User: The target is an Amphi-Trp domain-containing protein from Micrococcaceae, possibly just one domain of it: MAPKTTDYAVTLEIDSREGLEAELDRIVDQAIQHALANPGHGILVTRRAHGSFAIELSADVPQGTIAELDLTVP
The starting minibinder is: SVAAARGIRQVPLAPAPGEETPAATRRTLRIMERNLRELEREIRELERELARDGSEETFADLVMAMIFYMLVLKAYRWLKRQQ
How does it sit on the target?

Advisor: The binder's second helix lays V63, M64, I67, F68 and L71 against a hydrophobic surface that includes target L24, V28, I32, V45, F53 and I66. Binder R9, V11, L13 and A14 make backbone hydrogen bonds along target G64 to E68. Salt bridges join binder R9, E47, D61 and K74 to target E68, R17, R47 and D25, respectively. Every structure and binding outcome here is computed rather than measured.

User: What does A14H do?

Advisor: Binder A14, in a loop, shares a backbone hydrogen bond with target G64. Predicted binding is about the same with histidine. It rests against G64 without that bond, and the starting design stays the best so far.

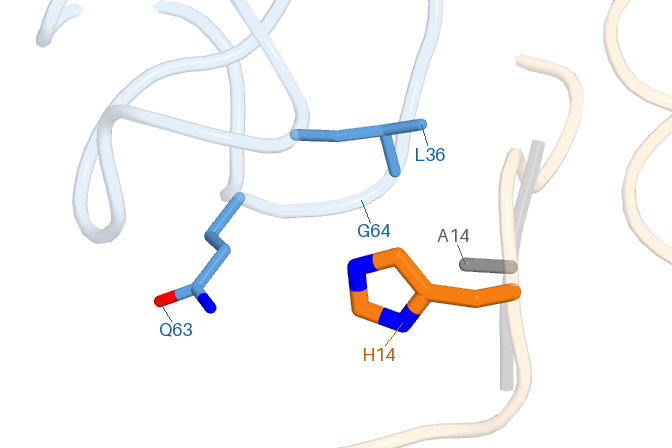
A14H beside target L36, Q63 and G64, with the old side chain gray, the new one orange and target residues blue. Each close-up shows one of several predicted models, with close polar atoms joined by dashes; only those that persist from model to model count as bonds in the text.

User: And A14L?

Advisor: Replacing the same alanine next to target G64 is predicted to be tolerated. Leucine keeps the backbone bond and reaches target L36, but the extra hydrophobic contact apparently adds little.

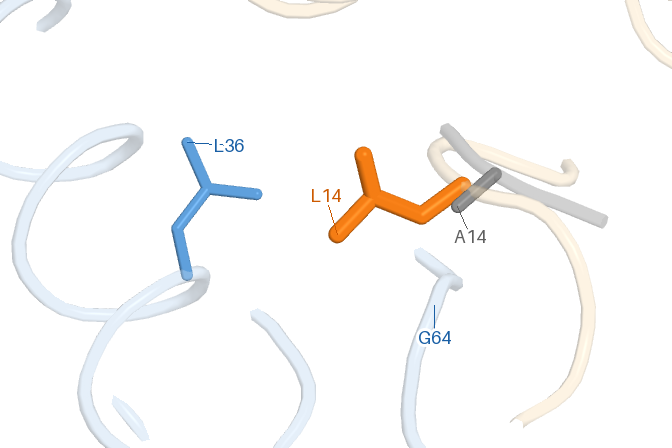
A14L with target L36 and G64.

User: What about D61Q?

Advisor: Binder D61, on the second helix, forms a salt bridge with target R47. Computed binding holds steady after the mutation. Glutamine only grazes R47, which suggests this charge pair is dispensable.

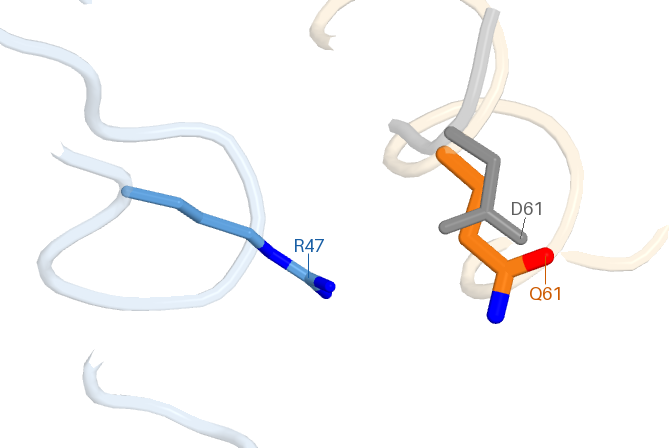
D61Q next to target R47.

User: How does G7E fare?

Advisor: G7, in the binder's N-terminal loop, lightly brushes target E68 and L69. The mutant matches the starting design in silico. Glutamate finds no lasting partner, which may be why it changes little.

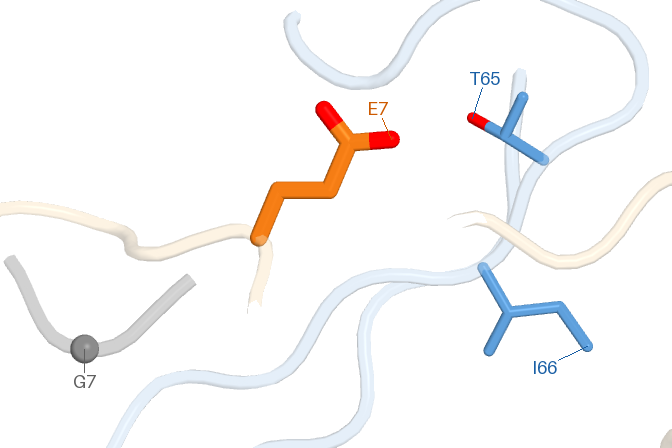
G7E near target T65 and I66, with the old binder overlaid on the new pose.

User: What happens with V2L?

Advisor: V2, in that same binder loop, lies against target L44, D60 and V61. Predicted affinity is essentially unchanged. Leucine retains only D60, so the other contacts probably contribute little.

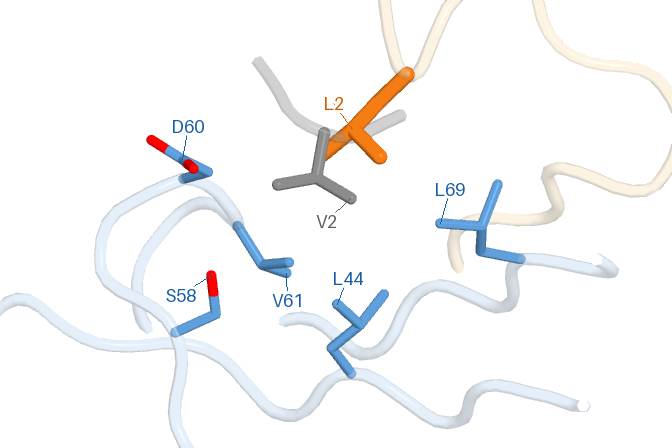
V2L with target L44, D60 and V61.

User: And R6I?

Advisor: Binder loop residue R6 leans on target P74. Isoleucine is predicted to be tolerated, with no gain. It touches target V73 instead, seemingly trading one peripheral contact for another.

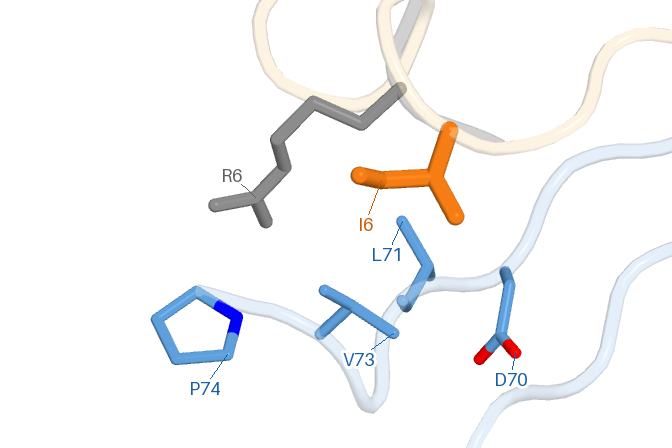
R6I near target V73 and P74.

User: What does L71Y do?

Advisor: L71, on the binder's second helix, sits among target V28, I32, I43 and I66. This mutant underperforms the starting design in silico. Tyrosine keeps those neighbors and adds target A31, but burying its polar hydroxyl in a hydrophobic pocket is probably costly. Elsewhere, binder E47 comes close to the like-charged target E21, which may also hurt.

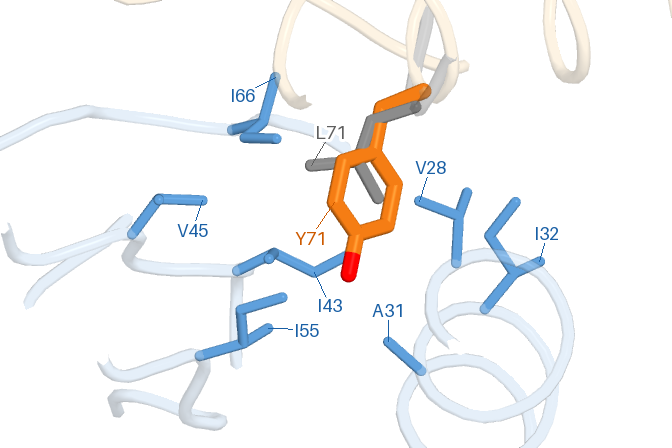
L71Y among target V28, A31, I32, I43 and I66.

User: How about A60S?

Advisor: Binder A60, early in the second helix, makes only glancing contact with target R47, H50, G51 and F53. Predicted binding is stronger with serine. It hydrogen bonds to R47 through both backbone and side chain, bonds to the backbone of H50, and nestles against that histidine. A small hydroxyl seems to satisfy these polar groups without crowding them. A60S is carried forward as the best design so far.

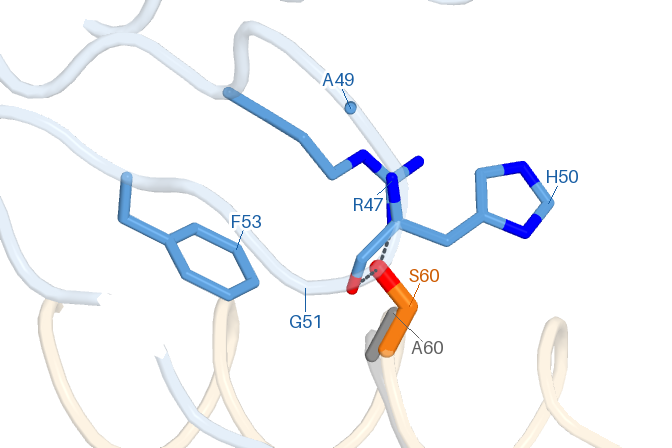
A60S with target R47, H50, G51 and F53.

User: What does I8L do on that background?

Advisor: In this design, binder loop residue I8 just skims target E68. Computed binding stays level with leucine. It makes the same faint contact, as might be expected of a similar side chain, and is not kept.

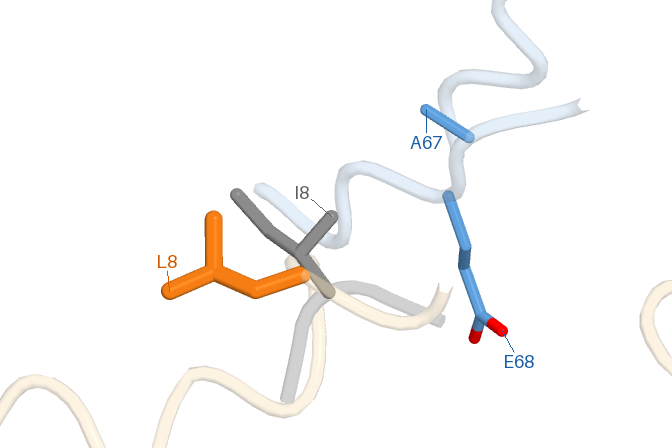
I8L beside target A67 and E68.

User: And L71F?

Advisor: Binder L71 still occupies the pocket lined by target V28, I32, I43 and I66. Predicted affinity increases. Phenylalanine holds those contacts and extends to target A31, V45 and I55, although neighboring binder I67 and M70 lose some packing. The ring probably fills the pocket more completely, and the contrast with tyrosine points to the hydroxyl as the earlier problem. The best design so far is now A60S/L71F.

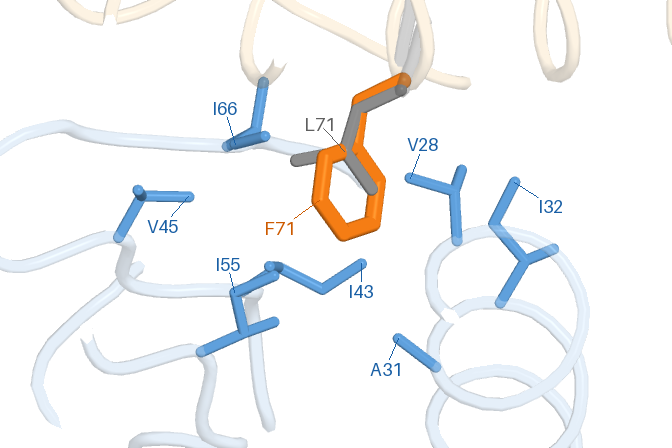
L71F among target V28, A31, I32, I43, V45, I55 and I66.

User: What about K74R?

Advisor: K74, on the binder's second helix, forms salt bridges with target D25 and D29 and touches V28. The mutant performs like A60S/L71F in silico. Arginine preserves both bridges and adds contact with target I32, so either positive side chain appears to suit this acidic patch. Lysine stays.

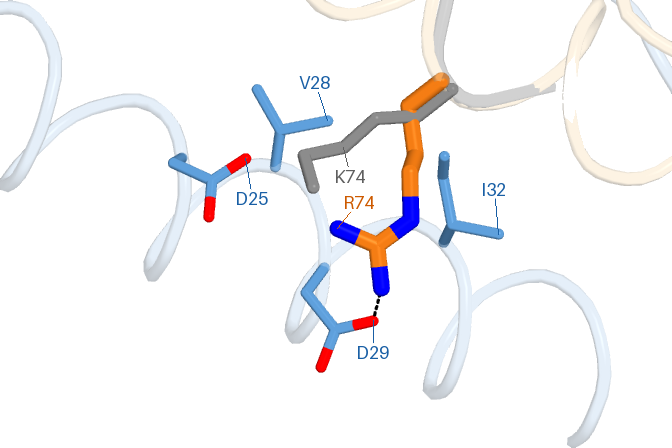
K74R with target D25, V28, D29 and I32.

User: How does D53E fare?

Advisor: D53, on the binder's first helix, has no persistent contact with the target. Predicted binding is unaffected. Glutamate has none either, consistent with a conservative change outside the interface.

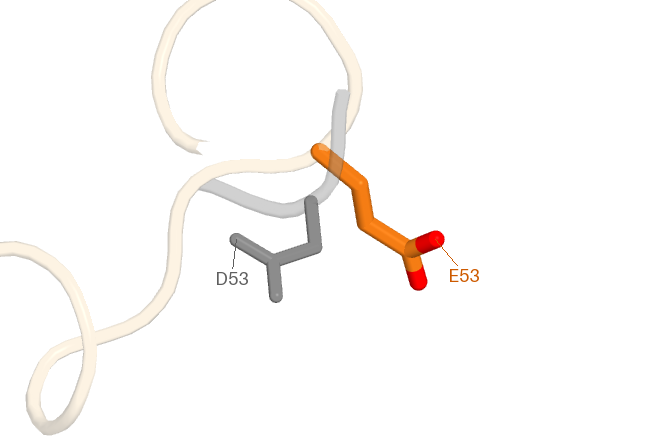
D53E, with no target residue near enough to draw.

User: And R6A?

Advisor: Binder R6 now only grazes target D70 and V73. Shortening it is predicted to be tolerated, without benefit. Alanine makes no stable contact, and together with R6I this suggests the position matters little.

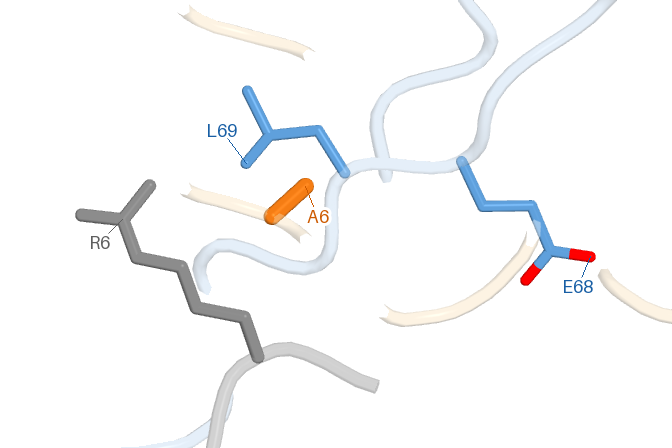
R6A near target E68 and L69, with the old binder overlaid on the new pose.

User: What does I8P do?

Advisor: Binder I8 has just its faint contact with target E68. Computed binding goes up with proline. It settles against E68, and neighboring binder R9 gains a further hydrogen bond from its backbone to that glutamate. Because proline restricts the backbone and leucine makes no difference here, the benefit plausibly comes from holding the loop in a suitable shape. A60S/L71F/I8P becomes the best design so far.

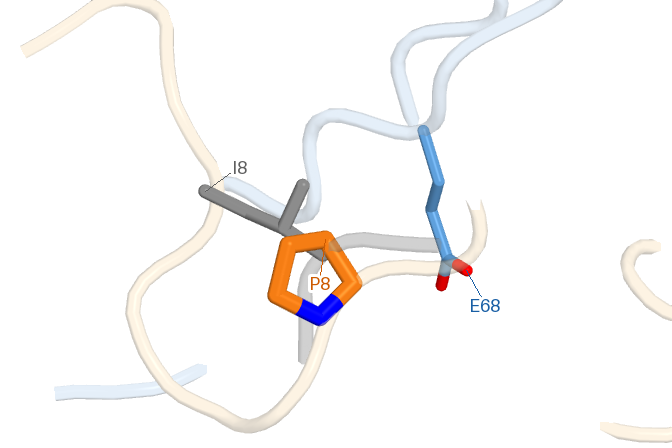
I8P beside target E68.

User: What happens with R9Y?

Advisor: Binder loop residue R9 engages target E68 through backbone hydrogen bonds, packing and a salt bridge. The mutation is predicted to be damaging. Tyrosine merely brushes target I66, A67 and E68, and the bridge and hydrogen bonds are gone. Arginine's charge probably helps hold this stretch of backbone against the target strand, and R9 is retained.

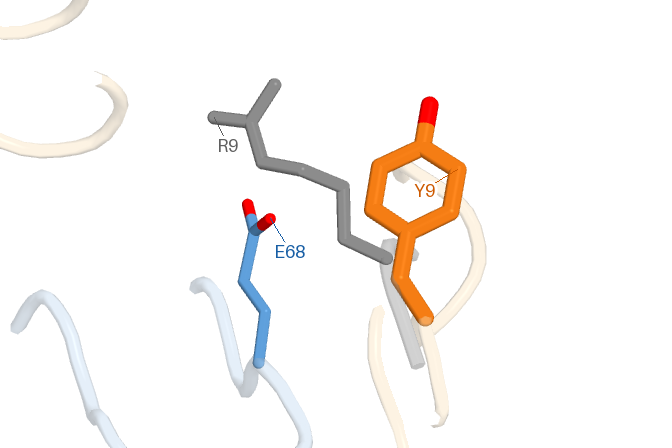
R9Y beside target E68.

User: How about F59N?

Advisor: F59, on the binder's second helix, covers the target loop from I14 to R17. Predicted affinity stays about the same. Asparagine hardly reaches I14 and R17, and the salt bridge from binder E47 to target R17 also disappears. The contacts do not explain why these losses cost so little. Phenylalanine remains in place.

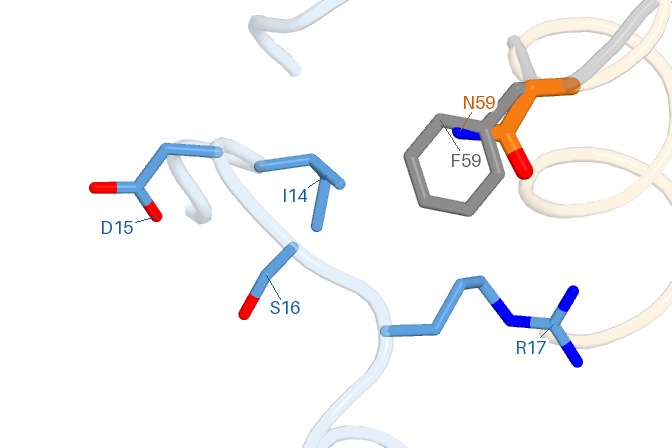
F59N with target I14, D15, S16 and R17.

User: And S60V?

Advisor: Binder S60 hydrogen bonds to target R47 and H50. Predicted binding is far weaker with valine. It presses against target R47, H50, G51 and F53 but makes none of serine's hydrogen bonds. Losing the hydroxyl is the likely cause, perhaps compounded by a branched side chain crowding a site that accommodates alanine and serine.

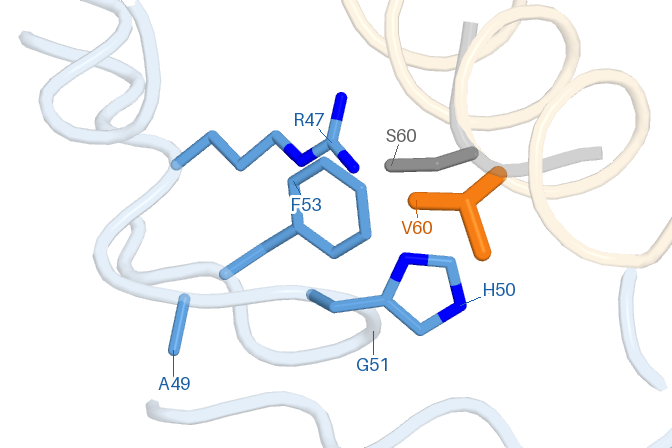
S60V with target R47, H50, G51 and F53.

User: What does M70R do?

Advisor: M70, on the binder's second helix, lies against target L24, D25 and V28. In silico, the mutant is on a par with the best design so far. Arginine contacts target E21 and L24 and forms a salt bridge with D25, while binder K74 loses its own bridge to D25. One charge pair seems simply to replace another, and the mutation is not kept.

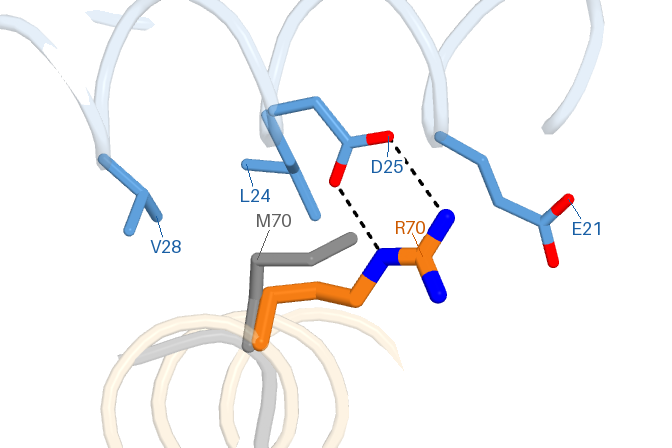
M70R with target E21, L24, D25 and V28.

User: Which design is best overall?

Advisor: I8P/A60S/L71F far outperforms the starting design in silico, and its interface is predicted with confidence. Its sequence is: SVAAARGPRQVPLAPAPGEETPAATRRTLRIMERNLRELEREIRELERELARDGSEETFSDLVMAMIFYMFVLKAYRWLKRQQ

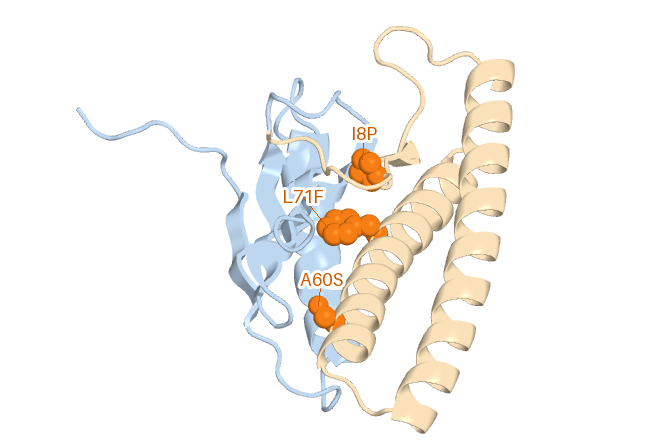
The whole final complex, with the target pale blue, the binder pale orange and the side chains changed by I8P/A60S/L71F as orange spheres.

User: What does this target want from a binder?

Advisor: The predictions favor a hydrophobic helix face alongside a segment that pairs its backbone with target G64 to E68. On the helix, they favor phenylalanine at binder position 71, in the pocket around target V28, I32 and I43, and a small hydrogen-bonding serine at 60, beside target R47 and H50. Binder V63, M64, I67 and F68 supply the packing in between, though no mutant tests them. In the binder loop, proline at 8 and arginine at 9 are preferred next to target E68. Either lysine or arginine at binder position 74 suits target D25 and D29.

The predictions disfavor tyrosine at binder positions 9 and 71, and especially valine at 60. The substitutions tried at binder positions 2, 6, 7, 14, 53, 59, 61 and 70 make little difference. Extra contact alone does not reliably raise predicted affinity, which seems to depend more on matching each side chain's size and polarity to its site.